Substitutions in an antibody against a barstar domain protein

The target was a protein containing a barstar domain, named after the inhibitor of the ribonuclease barnase. Its site was mostly helical, mixing charged and aromatic side chains with a few loop residues.

Target sequence: MASKQKLHLDGSEFSTLEGFYDHVSLRIIPGAEWGRNLDAFNDILRGGFGTPEEGFILCWDNHEISKRNLGYVETARQLRKRLERCHPSNTASVENYLAEALKNEGPTVFDWLVEIIQRHCPGGNEEADGIELILR

Starting antibody Fv: VH: QVQLVQSGAEVKKPGSSVKVSCKASGGFFSLYAIHWVRQAPGQGLEYLGYIVSLRGFTNYNEKFKGRVTITADKSTSTAYMELSSLRSEDTAVYYCARDDLFDSERDFSYWGQGTMVTVSS VL: DVVMTQSPLSLPVTLGQPASISCRSSQSLLSPAGENYLYWFQQRPGQSPRRLIYKASNRDSGVPDRFSGSGSGTDFTLKISRVEAEDVGVYYCMQTSTKLITFGQGTKLEIK

Predicted complex (target, then binder):
């Protein structure tokens, strides 16, 4: 009768994607080094950075704050940073997503992170990783 | 890890169409671009175009304008490349490859196994 | 279109000896941020392309350190310090500096 470990994110303690990465370093994988990008965050959910390989419960406390803080303003900020560094064959794609974010349309950074987590939850393509997401 | 698995080999007649699938497992599909590249027997690599799966934004090599259509299905994490009005010079192995819009250090680091399409009369 | 020109197109090498492949682009691949939009791929017989080098000089994880990339702007080089039997295949450079991605013609490396 094993219960999964609970690990907590607190949406009141970060307001940017970079802040989210800092928060993951502090609360989810303390003492581990990682790539600090979306693929690396996805790998954390598979275990192996000091997290349980059989999965864990991810409690996102104050998630409504995260939904606002990682909303369209932060999404536009992230996309502008990408435009400065993307290779030219991607420019039209990034400009399209930026234009949507500036109109408060399309997915937000919060939506990106939830989509990543949900792939490892029941119903997701990698559900065997045993992640449960609780939004509070 | 991220894995791209393509559909099986096809034999087609001139004038018909072929649709090749590329299923992504692992990773974050919605903001990646899936690129399509082909290689005729004994020849080099030739770029066809890409799709970003989130909103279906596409970009095509003008050489194939009007004949190539690239689509994606987010619910299955699958991209498709359809080439119409097939000719014998379209005989090639067709590859998909992943491009990360948010981490350019992984651009084109994942490739499908390839799909042989043979066009013969 | 950015034309990518590789030389040589055929490269027979004795095992254990170095190999060098040149790639020249018809226009500069250098970004405003100082990065080169140039990639190197290895394609072993019967396999998909495998990325070796990204942004001209960065070796992928899992690629042996005998592979190295150098160059900037329009002239780029892939070097193999000591060729091994497993290095047989075709090597391609690729650029992403424009909307249309283009490849070099390929360099076939063979053991003589």
């Amino acid at each position: 009768m094993a219960s999964k470990q609970k690990l907590h994110l607190d949406g009141s303690e970060f307001s940017t994607l970079e802040g989210f990465y800092d928060h993951v370093s502090l609360r989810i994988i303390p003492g581990a080094e990682w790539g600090r990008n979306l693929d690396a965050f996805n790998d954390i959910l598979r275990g192996g950075f000091g997290t349980p390989e059989e999965g864990f419960i991810l409690c996102w406390d104050n998630h409504e704050i995260s939904k606002r803080n990682l909303g369209y303003v932060e999404t536009a900020r992230q996309l502008r940073k990408r435009l400065e560094r993307c290779h030219p064959s991607n420019t039209a794609s990034v400009e399209n997503y930026l234009a949507e974010a500036l109109k408060n349309e399309g997915p937000t950074v919060f939506d990106w992170l939830v989509e990543i987590i949900q792939r490892h939850c029941p119903g997701g393509n990698e559900e065997a990783d045993g992640i449960e997401l609780i939004l509070r | 890890q991220v894995q791209l698995v393509q559909s099986g080999a096809e034999v087609k007649k001139p004038g018909s169409s072929v649709k090749v699938s590329c299923k992504a497992s692992g990773g974050f599909f919605s903001l990646y671009a899936i690129h399509w590249v082909r290689q005729a027997p004994g020849q080099g690599l030739e770029y066809l175009g890409y799709i970003v799966s989130l909103r279906g934004f596409t970009n095509y090599n003008e050489k194939f304008k009007g004949r190539v259509t690239i689509t994606a299905d987010k619910s299955t994490s699958t991209a498709y490349m359809e080439l119409s009005s097939l000719r014998s010079e379209d005989t090639a192995v067709y590859y998909c490859a992943r491009d990360d819009l948010f981490d350019s250090e992984r651009d084109f680091s994942y490739w499908g196994q390839g799909t042989m399409v043979t066009v013969s009369s | 279109d950015v034309v990518m020109t590789q030389s040589p197109l055929s490269l027979p090498v004795t095992l254990g000896q170095p190999a060098s492949i040149s790639c020249r682009s018809s226009q500069s691949l250098l970004s405003p941020a100082g990065e080169n939009y140039l990639y190197w791929f290895q394609q072993r017989p019967g396999q998909s392309p495998r990325r070796l080098i990204y942004k001209a000089s960065n070796r992928d994880s899992g690629v042996p350190d005998r592979f190295s990339g150098s160059g900037s702007g329009t002239d780029f080089t892939l070097k193999i310090s000591r060729v091994e039997a497993e290095d047989v295949g075709v090597y391609y450079c690729m650029q992403t500096s424009t909307k249309l991605i283009t490849f070099g013609q390929g360099t076939k490396l063979e053991i003589k």

Nothing was measured in a lab, and every structure and outcome here was a computed prediction. Antibody residues carry H: or L: for the heavy or light chain, while target residues have no prefix. Numbering runs sequentially along each chain. Each design was built on and compared with the best so far, called the template.

H:S30K ranked worse than the starting antibody. In CDR-H1, H:Ser30 had hydrogen bonded to Glu115. Lysine might seem a natural partner for glutamate, but the design could not be placed reliably, perhaps because the long side chain did not fit.

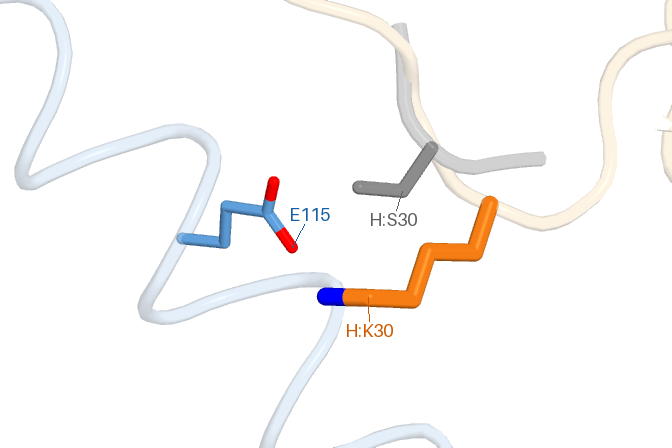
H:S30K beside Glu115, with the old side chain gray, the new one orange and target residues blue. Dashes in these pictures mark polar contacts in a single prediction; the description keeps to bonds found in a majority of the models.

H:R55N, in CDR-H2, ranked better and became the template. Arginine had lain against Tyr97 and formed a salt bridge with Glu100. Asparagine instead hydrogen bonded to Asn96, and a backbone bond appeared between L:Thr96 and Ser89. A compact polar group may have let the antibody settle more comfortably.

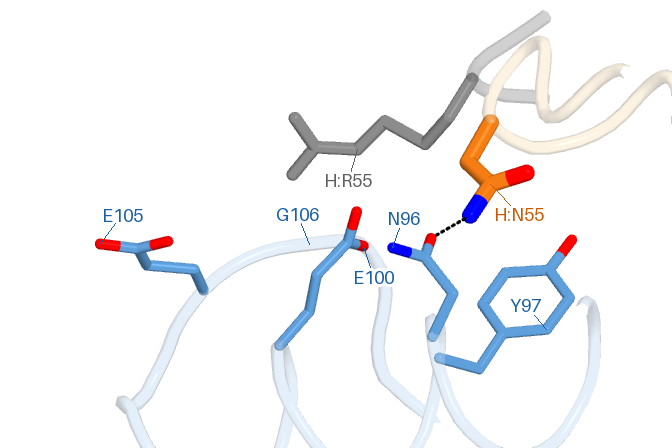
H:R55N with Asn96, Tyr97 and Glu100.

For H:A33N, H:L101D and H:S104D together, the predicted effect was negative. H:Asn33 gained a hydrogen bond to Asn90, while position 104 still only grazed Arg82 and Arg85. In CDR-H3, H:Asp101 kept the backbone bond to Arg82 but lost leucine's packing against Asn90. Partly burying a charge there may have outweighed the new bond.

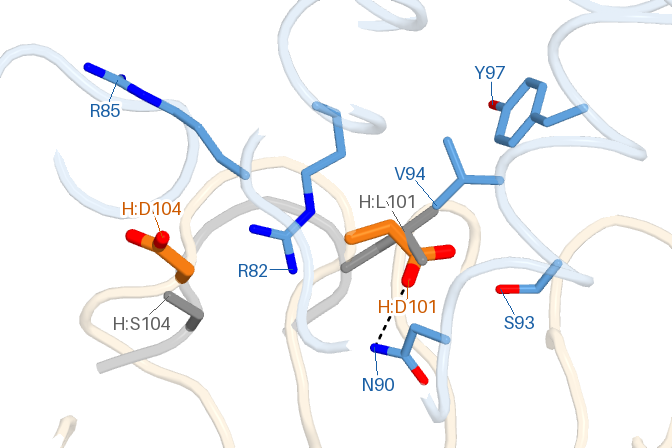
H:L101D and H:S104D near Arg82, Arg85 and Asn90.

Pairing H:D99S with L:K99Y ranked far worse and left no trustworthy pose. H:Asp99 had hydrogen bonded to both His87 and Asn90, whereas L:Lys99 had only brushed Ser89. Losing the aspartate's bonds seemed the likelier cause, though a bulky tyrosine could also have interfered.

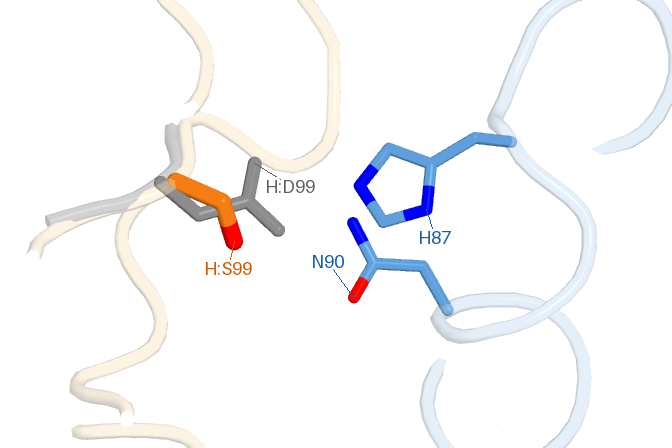
H:D99S overlaid on the template pose, with His87 and Asn90.

The combination of H:Y32A, H:D100K and L:Y37I was expected to hurt badly. H:Tyr32 had scarcely reached Asp39, and H:Asp100 had sat near that same negative charge. L:Tyr37 had bonded to the Cys86 backbone and rested against His87 and Pro88. Isoleucine offered neither its hydroxyl nor its ring, but without a dependable pose the cause stayed uncertain.

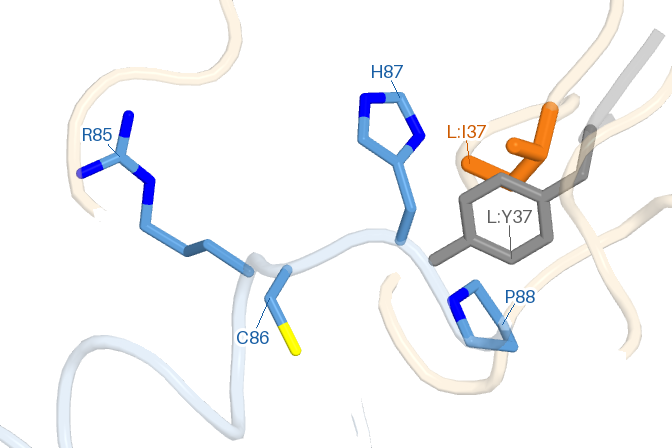
L:Y37I with Arg85, Cys86, His87 and Pro88.

H:Y50F with H:N55G, both in CDR-H2, ranked worse. Removing the tyrosine hydroxyl cost a bond to the Ser89 backbone, and contact with Ser93 loosened. Glycine gave up the bond to Asn96, and the L:Thr96 bond to Ser89 also vanished. New contacts elsewhere with Glu115 and Tyr97 apparently did not compensate.

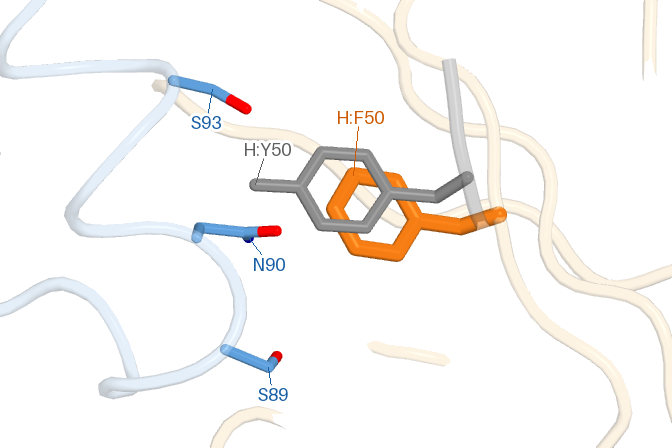
H:Y50F with Ser89, Asn90 and Ser93.

H:G27N plus H:N55R had a strongly negative predicted effect. Position 27 lost its backbone bond to Arg119, possibly because that bond relied on glycine's flexibility. Arginine at 55 regained Tyr97 and Glu100 at the expense of Asn96, undoing the earlier favorable substitution, so both changes may have contributed.

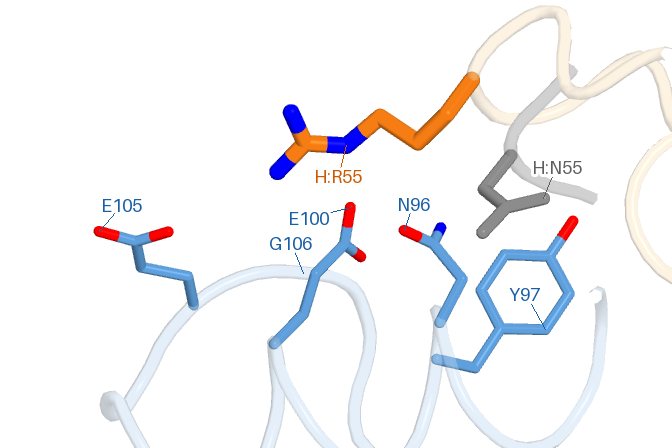
H:N55R with Asn96, Tyr97 and Glu100.

A design carrying H:Y50T and H:L54F ranked worse. Threonine, probably too short, made no lasting contact where tyrosine had reached Ser89 and Ser93. Phenylalanine at 54 kept leucine's contact with Tyr97 but not Pro107. The bonds from H:Asn55 to Asn96 and L:Thr96 to Ser89 were lost too.

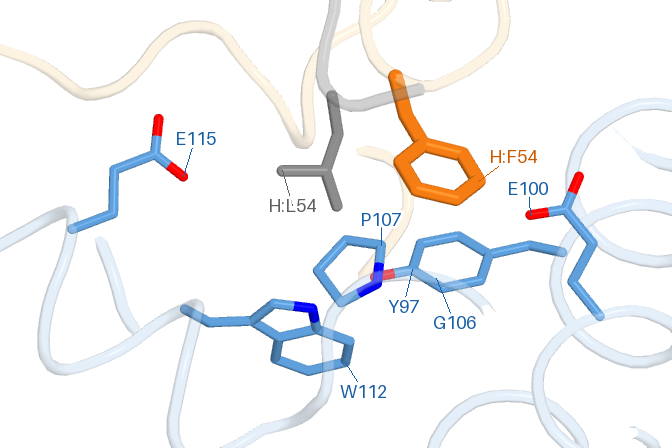
H:L54F with Tyr97, Pro107 and Trp112.

H:D100N and H:S104D were together expected to help, and both entered the template. Asparagine replaced a like-charge pairing with Asp39 by a hydrogen bond, while H:Asp104 formed a salt bridge with Arg82, which serine had hardly touched. CDR-H3 thus seemed better matched to the local charges, although H:Arg98 lost its salt bridge to Asp39.

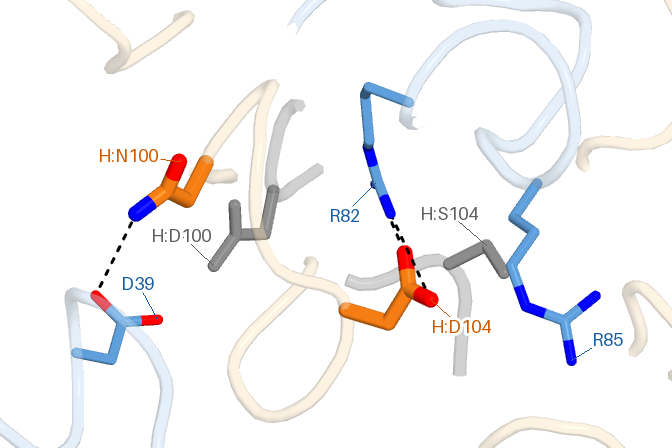
H:D100N and H:S104D with Asp39, Arg82 and Arg85.

With H:A33G and L:T96I, the design ranked far worse. Neither residue at heavy position 33 held a stable target contact. In CDR-L3, isoleucine still leaned on His87 but lost threonine's backbone bond to Ser89, suggesting that the larger, nonpolar side chain disturbed the loop. H:Phe29 also came away from Trp112, Glu115 and Ile116.

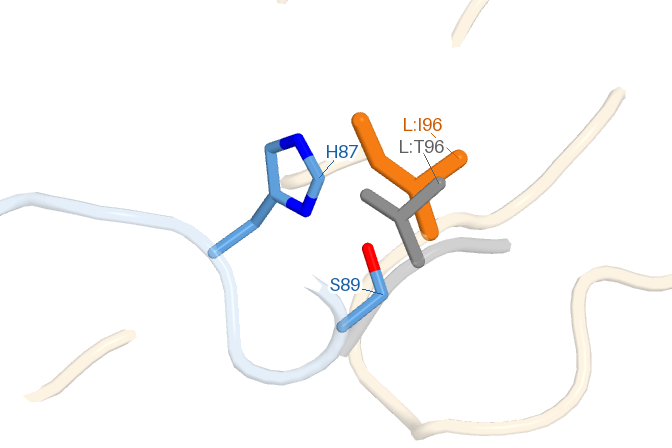
L:T96I with His87 and Ser89.

The predicted effect of H:R106S with L:K99E was negative. H:Arg106 had packed against Asp39 and paired with Asp43, despite lying near the positive Arg46. Serine offered just a hydrogen bond to Asp39. L:Glu99 remained at the fringe of the interface, and L:Tyr37 lost its bonds to the Arg85 and Cys86 backbones, which may have mattered.

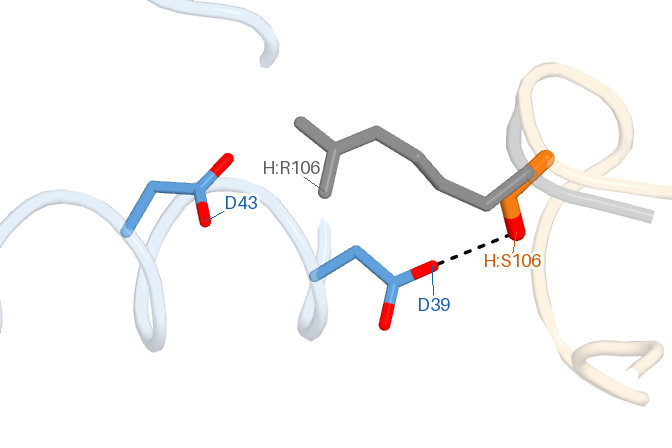
H:R106S with Asp39 and Asp43.

H:N55H, H:R106N and L:T98H ranked better as a set and were carried forward. H:His55 kept the Asn96 bond and Tyr97 packing while adding a hydrogen bond to Glu100. H:Asn106 bonded to Asp39, shedding both the Asp43 salt bridge and the repulsion from Arg46. Serine had done likewise in a worse design, so that exchange alone was no clear explanation. L:His98 lost threonine's backbone bond to Ser89. The histidine at 55 was a plausible contributor, but it was never tested alone.

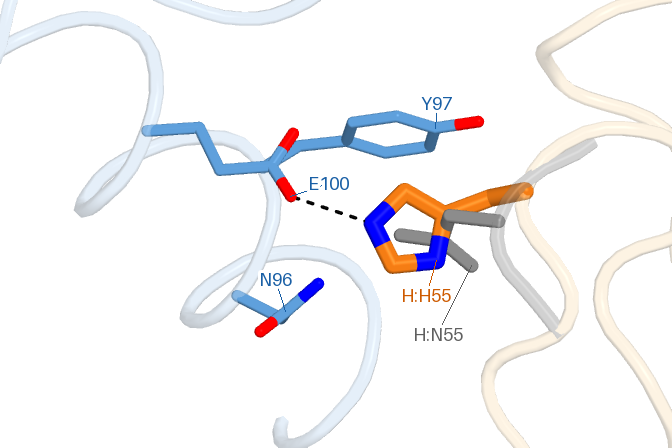
H:N55H with Asn96, Tyr97 and Glu100.

L:T96I by itself ranked far worse. Threonine had touched His87 and bonded through its backbone to Ser89, whereas isoleucine yielded no reliable pose. This isolated the substitution as damaging in the predictions, perhaps because threonine's size or hydroxyl kept CDR-L3 in shape.

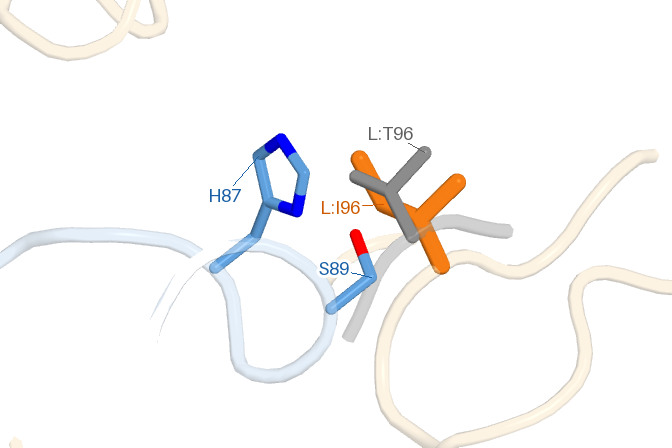
L:T96I beside His87 and Ser89.

Combining L:T96I with L:H98T was expected to hurt severely. L:His98 had only skimmed Pro88 and Ser89, and threonine there had earlier bonded to Ser89. Restoring it did not rescue isoleucine at 96, and the complex again could not be modelled with confidence.

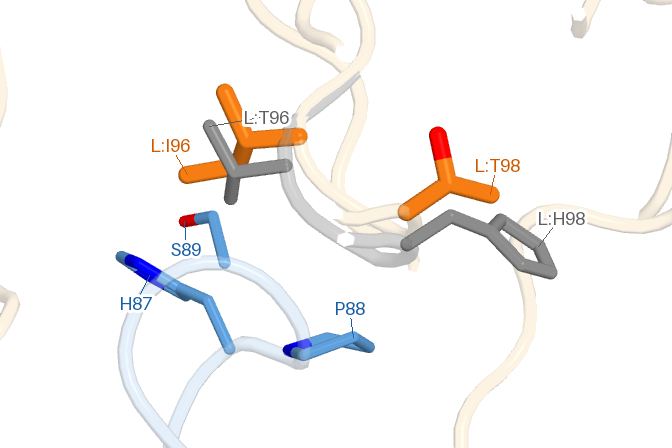
L:T96I and L:H98T with His87, Pro88 and Ser89.

For H:L31I with L:K99A, the predicted effect was positive, and both were kept. H:Leu31 had packed against Tyr97 and Trp112, but isoleucine met Leu38 as the pose shifted. H:Phe28 gained a backbone bond to Asp39 and contacts with Glu115 and Ile116, while H:Phe29 left Trp112 and Glu115. L:Ala99, like lysine, made only glancing contact with Ser89. The gain may have come from reseating CDR-H1, though the two substitutions were not separated.

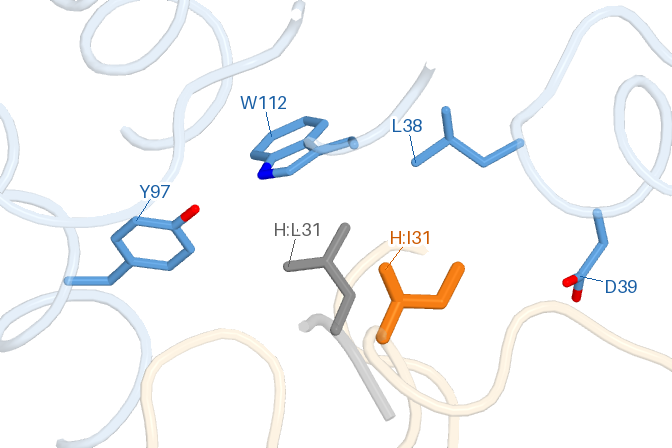
H:L31I with Leu38, Asp39, Tyr97 and Trp112.

That design was the best overall, ranking far better than the start with a confidently predicted interface. It carried H:L31I, H:R55H, H:D100N, H:S104D, H:R106N, L:T98H and L:K99A.

Final antibody Fv: VH: QVQLVQSGAEVKKPGSSVKVSCKASGGFFSIYAIHWVRQAPGQGLEYLGYIVSLHGFTNYNEKFKGRVTITADKSTSTAYMELSSLRSEDTAVYYCARDNLFDDENDFSYWGQGTMVTVSS VL: DVVMTQSPLSLPVTLGQPASISCRSSQSLLSPAGENYLYWFQQRPGQSPRRLIYKASNRDSGVPDRFSGSGSGTDFTLKISRVEAEDVGVYYCMQTSHALITFGQGTKLEIK

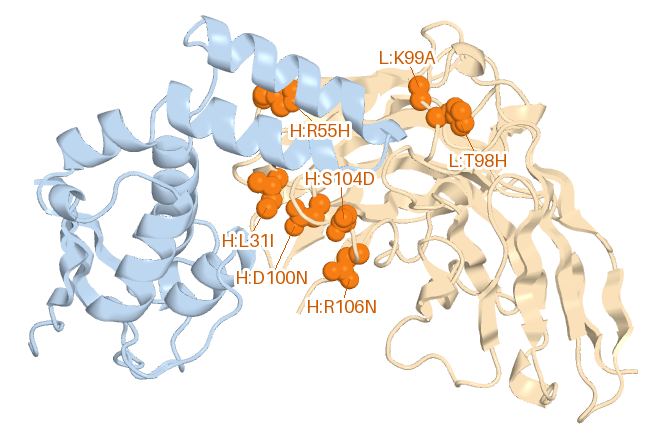
The whole final complex, with the target pale blue, the antibody pale orange and side chains changed from the start as orange spheres.

The predictions favored hydrophobic side chains over the target's nonpolar surfaces: H:Phe28, H:Leu54 and H:Phe102 around Trp112, H:Ile31 on Leu38, and H:Leu101 on Val94. Near charged residues they favored neutral H:Asn100 beside Asp39, together with acidic H:Asp104, which finally paired with Arg85. At heavy position 55, asparagine or histidine bonding to Asn96 was preferred to arginine and its salt bridge.

The stretch from His87 to Ser93 was held by H:Asp99, H:Tyr50, L:Tyr37 and L:Thr96, and every design that replaced one of them ranked lower. The clearest thing to avoid was isoleucine at light position 96, followed by lysine at heavy position 30. Combined substitutions also argued, less firmly, against putting a charge at heavy position 101 or replacing H:Gly27.